Scientist: The target is an Hcp1 family type VI secretion system effector from Betaproteobacteria.

Target sequence: MASGDMFLKIEGARMGPIKGEAQDTQHKDEIDIHSWTWGMQGNASATATAGGRTGGASQVSVSELIVSKSFDRASTALLVALRSNEQIKRAVLTARKAGGAKAVEFLVITMENARIRSVELSGTGGGDDPVREQVAISFQKIAIEYRGQESSGGGNAVSRFETDVTPNS

Starting minibinder: HNGPLTAKEAIEIFELVARILDRVEEGEKRGRTQKELEEDEELMNLIIELNRKGYGEEDAIDPKEFIKLLRKLLQ

Here is the predicted structure of the unmutated complex.
Amino acid sequence: MASGDMFLKIEGARMGPIKGEAQDTQHKDEIDIHSWTWGMQGNASATATAGGRTGGASQVSVSELIVSKSFDRASTALLVALRSNEQIKRAVLTARKAGGAKAVEFLVITMENARIRSVELSGTGGGDDPVREQVAISFQKIAIEYRGQESSGGGNAVSRFETDVTPNS
Amino acid sequence: HNGPLTAKEAIEIFELVARILDRVEEGEKRGRTQKELEEDEELMNLIIELNRKGYGEEDAIDPKEFIKLLRKLLQ
Repeated sequence: MASGDMFLKIEGARMGPIKGEAQDTQHKDEIDIHSWTWGMQGNASATATAGGRTGGASQVSVSELIVSKSFDRASTALLVALRSNEQIKRAVLTARKAGGAKAVEFLVITMENARIRSVELSGTGGGDDPVREQVAISFQKIAIEYRGQESSGGGNAVSRFETDVTPNS
Repeated sequence: HNGPLTAKEAIEIFELVARILDRVEEGEKRGRTQKELEEDEELMNLIIELNRKGYGEEDAIDPKEFIKLLRKLLQ
């Protein structure tokens, strides 16, 4: 996958924008992203409340978003955000089709009231590969929009998913 | 910074950031003021080294503003 296909924009409440090294004219200074992972898992256990138990339906756990990136200038700011428990007002991941004549942003992931949960460095033993960095992002709300290719020629089909992640109280 | 970042350079940068954060946090625990932190030569040298290793000239961190930000973030 060619560099410059996925971007992450992070807006810290106190730190302001966390700048990466993207050169794209529409995503300048955003963070170049290699890959992302997100999902939901079903739980078998019942929900419990403080001091007692209440019955309920099976719960679904919403995972953190995990991104993979090369080490860049955003890495120091991300470490500061992790250590300071910085609130991130909004983080937006954008993916578009590689090599197309017209850039189509087929995937947009928006996270609100987010926090940096971990920053991990990794390397491979397979030569001169650059240092990789994985960043885990938690959030209060996530929205995912996907724009598929339209076969009828009229426009793109849009699928949208949104969920709030409310901590147990 | 020229060319891809090596593993050694990445580790050195993370170490510098960790040391800066530790020193500012310790200063906050001891009740040091902004001026006292700006006069901390070891802290200033760490920030200068972070600039040299981690940022180009146009993106250089202003040490006084960085200390001010870190105090706000770590209190």

All structures and binding effects here are computed, with none tested by experiment.

The first variant has Ile13Phe and Leu73His. Binder Ile13 touches target Phe71, and binder Leu73 lies against target Arg14 and Met15. What happens?

Colleague: The pair is predicted to destabilize the complex severely. No reliable pose emerges, so contacts cannot explain why. The starting design remains the parent.

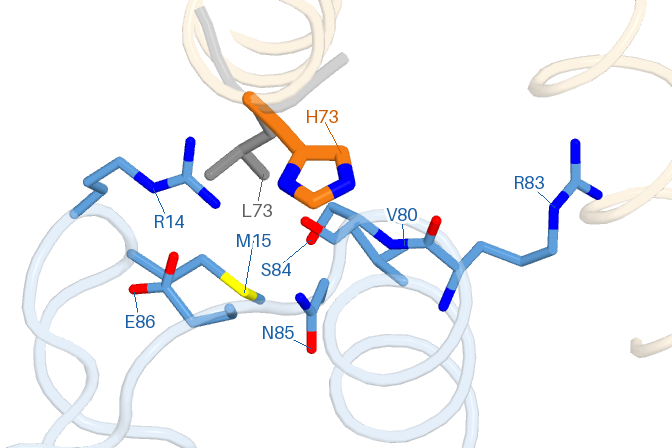
Leu73His is overlaid on the parent's pose, with the old side chain gray, the new one orange, and target residues including Arg14 and Met15 blue. Only one of the repeated predictions is pictured each time, with dashes for its possible hydrogen bonds; the text counts only contacts that most of the models share.

Scientist: What about Phe14Tyr and Ala18Asn, in the binder's first helix? Phe14 contacts target Phe71, Ser75, Leu79, Val119 and Leu121, while Ala18 grazes target Arg83.

Colleague: This variant is expected to be a stronger binder and becomes the parent. Tyr14 keeps the hydrophobic contacts and hydrogen-bonds to target Glu133, while Asn18 hydrogen-bonds to target Arg83. Either new bond could contribute.

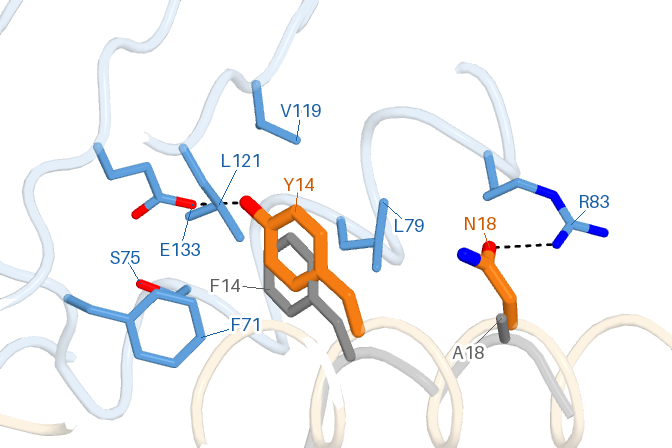
Phe14Tyr and Ala18Asn appear with target Phe71, Leu79, Arg83 and Glu133.

Scientist: Next are Ala7Asn and Leu70Phe. Ala7 brushes target Val131, and Leu70, in the binder's fourth helix, rests on target Val80.

Colleague: They are predicted to diminish binding greatly. Asn7 packs against Val131, but Phe70 only skims target Ser84, leaving Val80 to binder Phe66. The ring may fit poorly, though either mutation could be responsible.

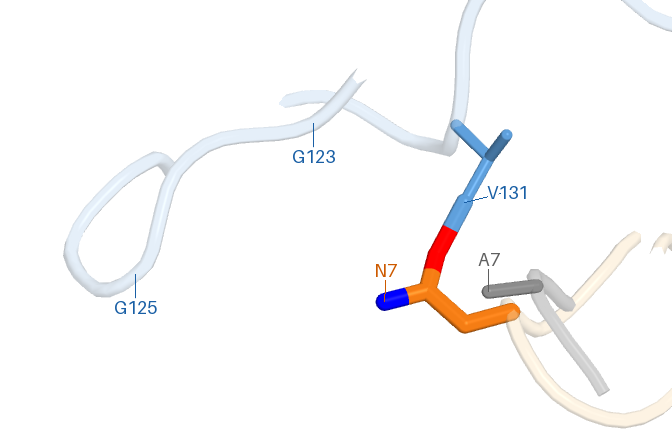
Ala7Asn is shown with target Gly123, Gly125 and Val131.

Scientist: And Tyr14Phe with Asn18Phe? The old side chains hydrogen-bond to target Glu133 and Arg83, respectively.

Colleague: A weaker binder is expected. Phe14 retains the hydrophobic packing and Phe18 meets target Leu79, but both hydrogen bonds disappear. Extra nonpolar contact apparently does not replace them.

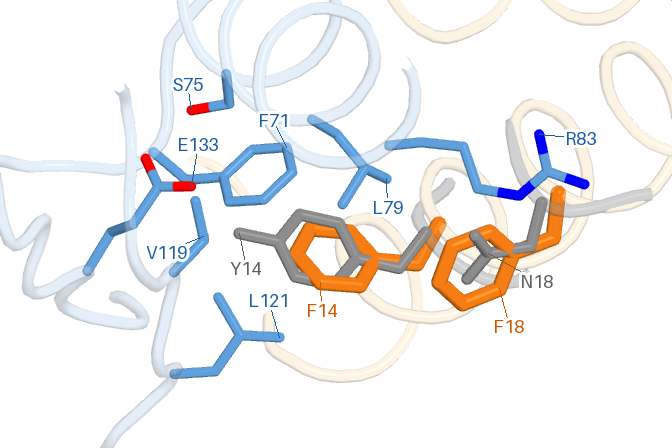
Tyr14Phe and Asn18Phe are drawn with target Leu79, Arg83 and Glu133.

Scientist: How about Leu5Phe and Leu73Phe? Leu5, in a binder loop, touches target Phe71 and shares a backbone hydrogen bond with target Val131. Binder Leu73 contacts target Arg14 and Met15.

Colleague: Together they are predicted to be damaging. Both keep their contacts, with Phe5 adding target Asp72, and Phe73 adding target Ser84 and a backbone hydrogen bond to Arg14. Binder Tyr55 loses its hydrogen bond to target Thr76, but the contacts offer no clear explanation.

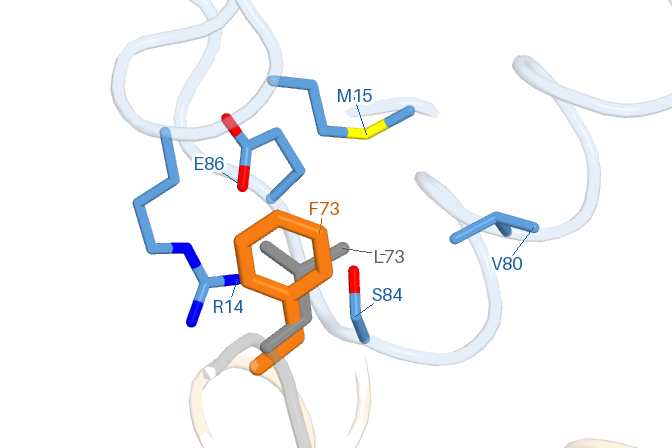
Leu73Phe appears with target Arg14, Met15 and Ser84.

Scientist: Then come Pro4Trp and Ala10Leu. Binder Pro4 sits against target Pro130, and binder Ala10 against target Phe71 and Val131.

Colleague: This combination is predicted to destabilize the complex substantially. Trp4 finds no lasting contact. Leu10 adds target Leu121, but binder Tyr14 loses Phe71. Lost proline packing or crowding near the tyrosine could be the cause.

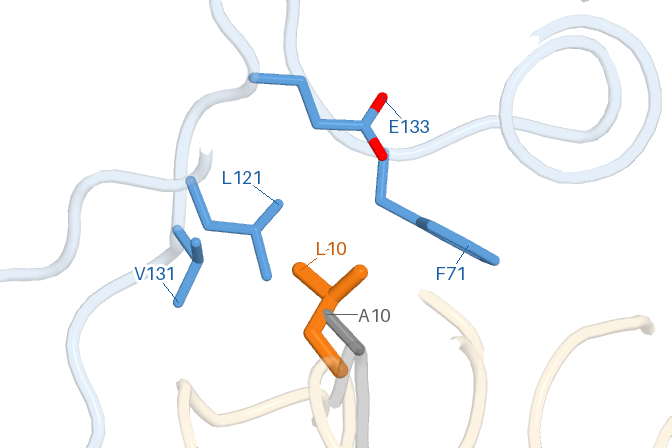
Ala10Leu is shown among target Phe71, Leu121, Val131 and Glu133.

Scientist: What of Glu28Ile and Tyr55Phe? Binder Glu28 has no persistent target contact. Tyr55, in a binder loop, leans on target Arg73 and hydrogen-bonds to target Thr76.

Colleague: The pair is predicted to boost binding, and both mutations carry forward. Phe55 gives up the hydrogen bond and packs against target Phe71, Asp72 and Arg73, perhaps settling better without the hydroxyl. Ile28 still lacks steady contact, though it could help indirectly.

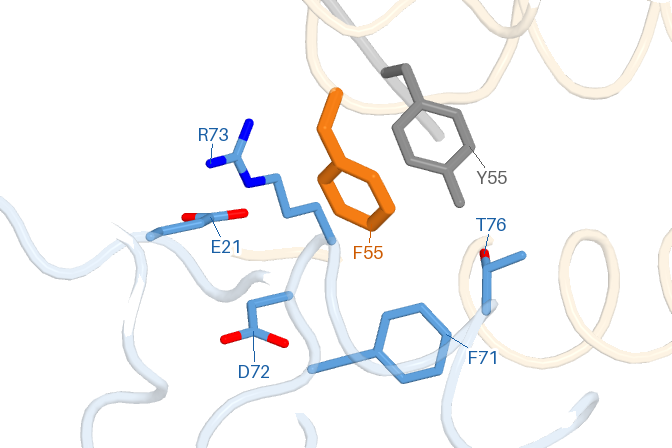
Tyr55Phe is drawn with target Phe71, Asp72, Arg73 and Thr76.

Scientist: Consider Ala10Trp with Tyr14Arg. Both old residues touch target Phe71 and Leu121, and Tyr14 also reaches target Leu79, Val119 and Glu133.

Colleague: That variant is expected to be a weaker binder. Trp10 contacts Val119 and Leu121 and hydrogen-bonds to Glu133, while Arg14 merely grazes Leu79. Tryptophan may partly take over the tyrosine's role on a patch that seems too hydrophobic for arginine.

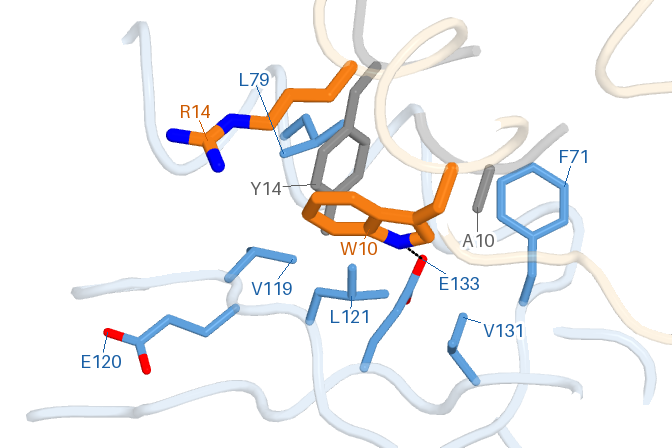
Ala10Trp and Tyr14Arg appear with target Leu79, Val119, Leu121 and Glu133.

Scientist: And Leu21Glu with Phe55Arg? Binder Leu21 covers target Val80 and Arg83, and binder Phe55 lies along target Phe71, Asp72 and Arg73.

Colleague: These are predicted to be highly damaging, and the model gives no dependable pose. Burying a charge against Val80, or placing arginine beside the positive Arg73, could plausibly be costly.

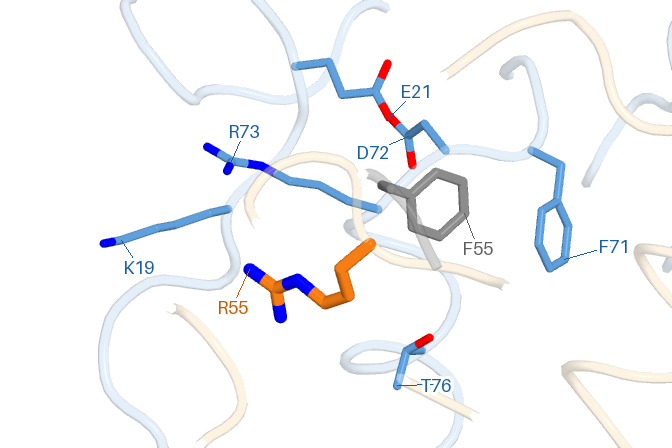
Phe55Arg is overlaid on the parent's pose near target Phe71, Asp72 and Arg73.

Scientist: What does Val17Trp do alone? This first-helix valine touches target Thr76 and Leu79.

Colleague: It is predicted to diminish binding sharply. Trp17 keeps Thr76 but trades Leu79 for target Val80. Other packing shifts too, with binder Ile13 leaving target Phe71 and binder Asp59 no longer resting on target Arg73. The bulky ring probably forces the interface to rearrange.

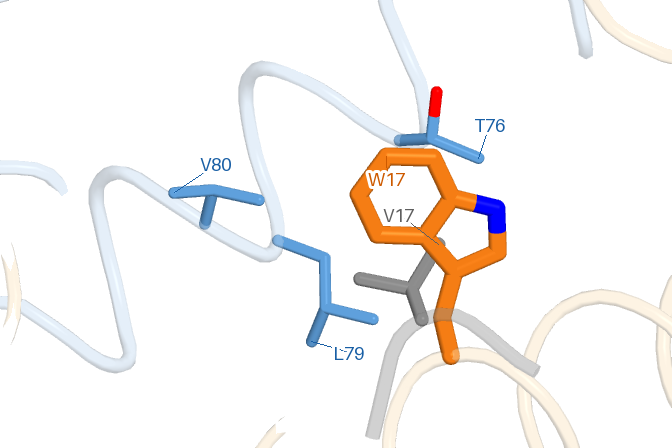
Val17Trp is shown with target Thr76, Leu79 and Val80.

Scientist: And Ala10Ile, where the alanine contacts target Phe71 and Leu121?

Colleague: The mutation is predicted to be tolerated, with binding about unchanged, so the parent stays. Ile10 keeps both contacts and adds target Val131. Elsewhere, packing increases, but binder Asp59 nears the like-charged target Glu21, which may offset any gain.

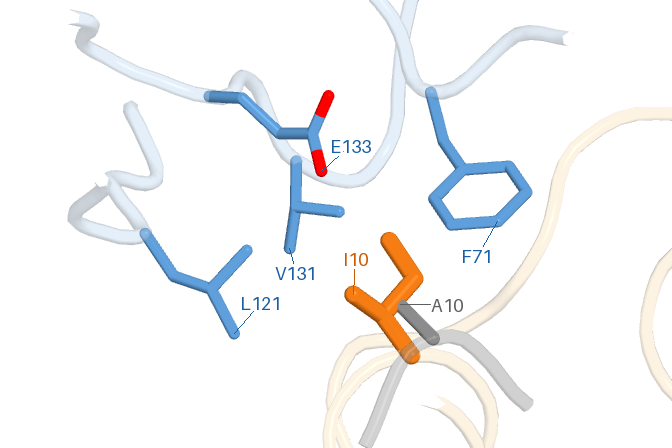
Ala10Ile appears with target Phe71, Leu121 and Val131.

Scientist: Next is Tyr14Pro. The tyrosine spans target Phe71, Leu79, Val119 and Leu121 and bonds to target Glu133.

Colleague: A much weaker binder is expected. Pro14 keeps only Leu79, and binder Val17 loses target Thr76. Proline lacks both the aromatic ring and a backbone amide hydrogen, so it probably disturbs the helix as well as the packing.

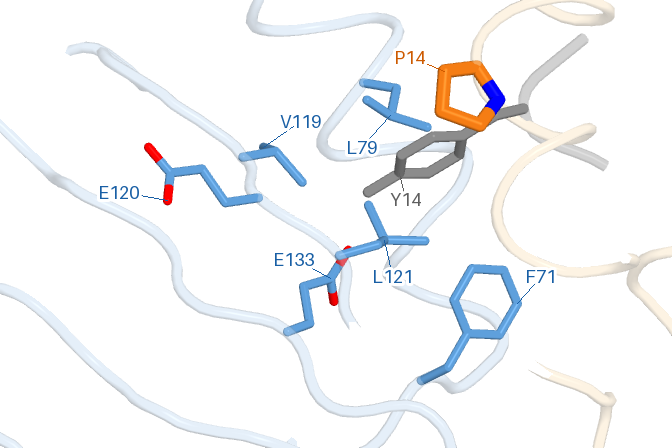
Tyr14Pro is drawn with target Phe71, Leu79, Val119, Leu121 and Glu133.

Scientist: What about Leu70Ser and Leu73Asp? Binder Leu70 meets target Val80, and binder Leu73 meets target Arg14 and Met15.

Colleague: They are predicted to destabilize the complex. Ser70 hardly reaches Val80, and Asp73 exchanges its packing for a backbone hydrogen bond with target Ser84. Binder Lys72 also stops packing against Arg14. Short polar side chains likely cover this surface less well.

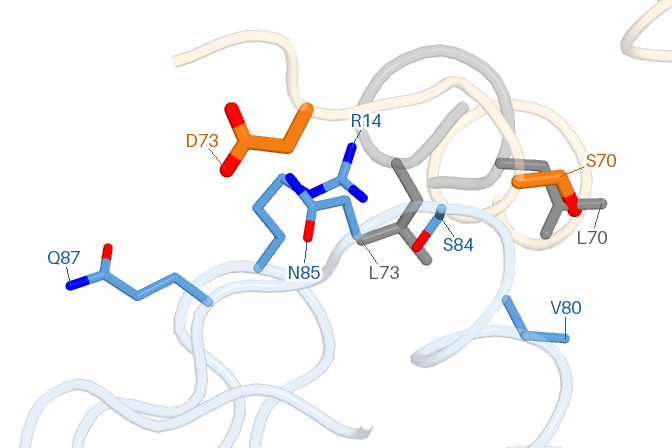
Leu70Ser and Leu73Asp appear near target Arg14, Val80 and Ser84, with the parent overlaid on the variant's pose.

Scientist: How does Asp22Glu fare? Binder Asp22 forms a salt bridge with target Arg83.

Colleague: It is predicted to diminish binding. Glu22 loses the bridge and makes only glancing contact with Arg83. Since the charge is unchanged, the extra methylene probably misplaces the carboxylate.

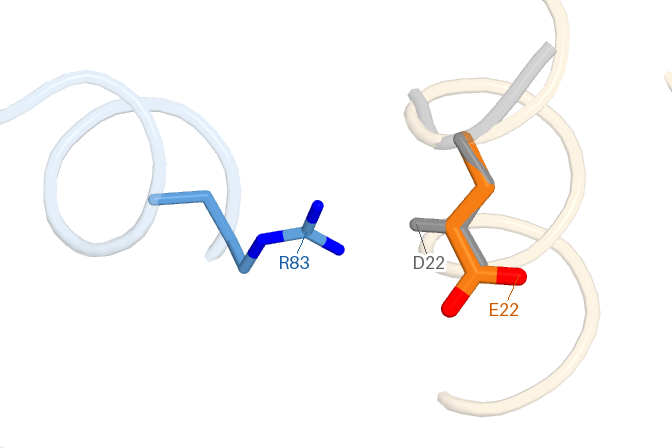
Asp22Glu is shown beside target Arg83.

Scientist: And Tyr14Met with Leu21Glu? Binder Tyr14 occupies the patch around target Phe71 and bonds to target Glu133, while binder Leu21 touches target Val80 and Arg83.

Colleague: The pair is predicted to be severely damaging, with no trustworthy pose to inspect. Both variants containing Leu21Glu behave this way, which casts suspicion on the glutamate without isolating it. Losing the tyrosine may also matter.

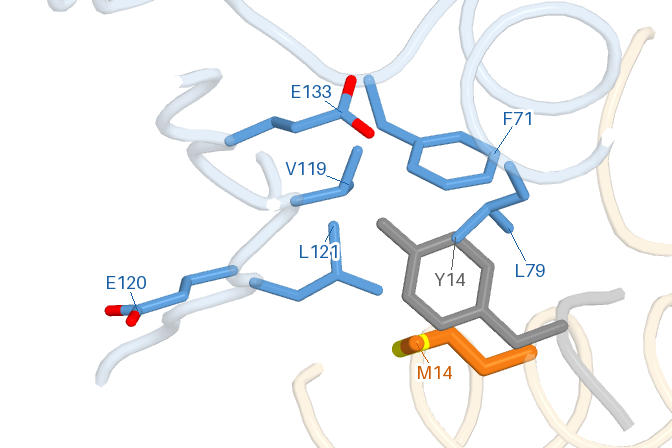
Tyr14Met appears with target Phe71, Leu79, Leu121 and Glu133.

Scientist: What about Leu5Phe alone? In this parent, the leucine touches target Phe71.

Colleague: It is predicted to stabilize the complex and is kept. Phe5 contacts Phe71 and shares a backbone hydrogen bond with target Val131. Leucine makes that bond in an earlier parent, so aromatic packing may simply steady the loop. This also suggests that the earlier Leu5Phe and Leu73Phe pair suffers from Leu73Phe, although the parents differ.

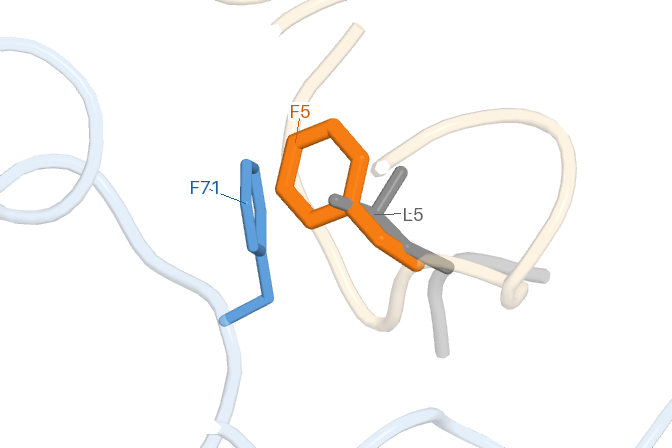
Leu5Phe is drawn beside target Phe71.

Scientist: Which design comes out best overall?

Colleague: The one carrying Leu5Phe, Phe14Tyr, Ala18Asn, Glu28Ile and Tyr55Phe. It is expected to be a much stronger binder than the starting design, and its interface is modeled with confidence.

Final sequence: HNGPFTAKEAIEIYELVNRILDRVEEGIKRGRTQKELEEDEELMNLIIELNRKGFGEEDAIDPKEFIKLLRKLLQ

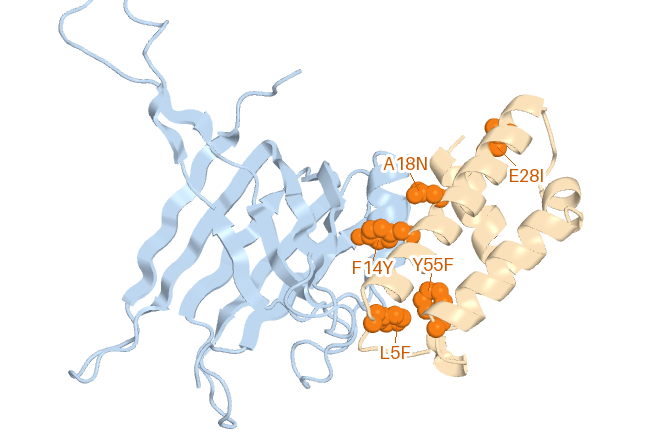
The whole final complex shows the target in pale blue and the binder in pale orange, with side chains that differ from the start as orange spheres.

Scientist: So what does this target want from a binder?

Colleague: The predictions favor a hydrophobic core edged with well-placed polar groups. Binder Tyr14 is central, with its ring on target Phe71, Leu79, Val119 and Leu121 and its hydroxyl at target Glu133. Around it, the binder does best with phenylalanine at 5, compact valine at 17 and leucine at 21, while 10 accepts alanine or isoleucine. Binder Phe55, favored together with Ile28, lies against target Arg73 and Thr76 in the final model.

At the edges, binder Asn18, Asp22 and Glu25 engage target Arg83, and binder Asp59 pairs with target Arg73. The predictions also favor keeping binder Pro4, Leu70 and Leu73, though that evidence comes from paired mutations. They argue against proline at 14, tryptophan at 17 and a longer acid at 22, and, less directly, against charged side chains at 14, 21 and 55.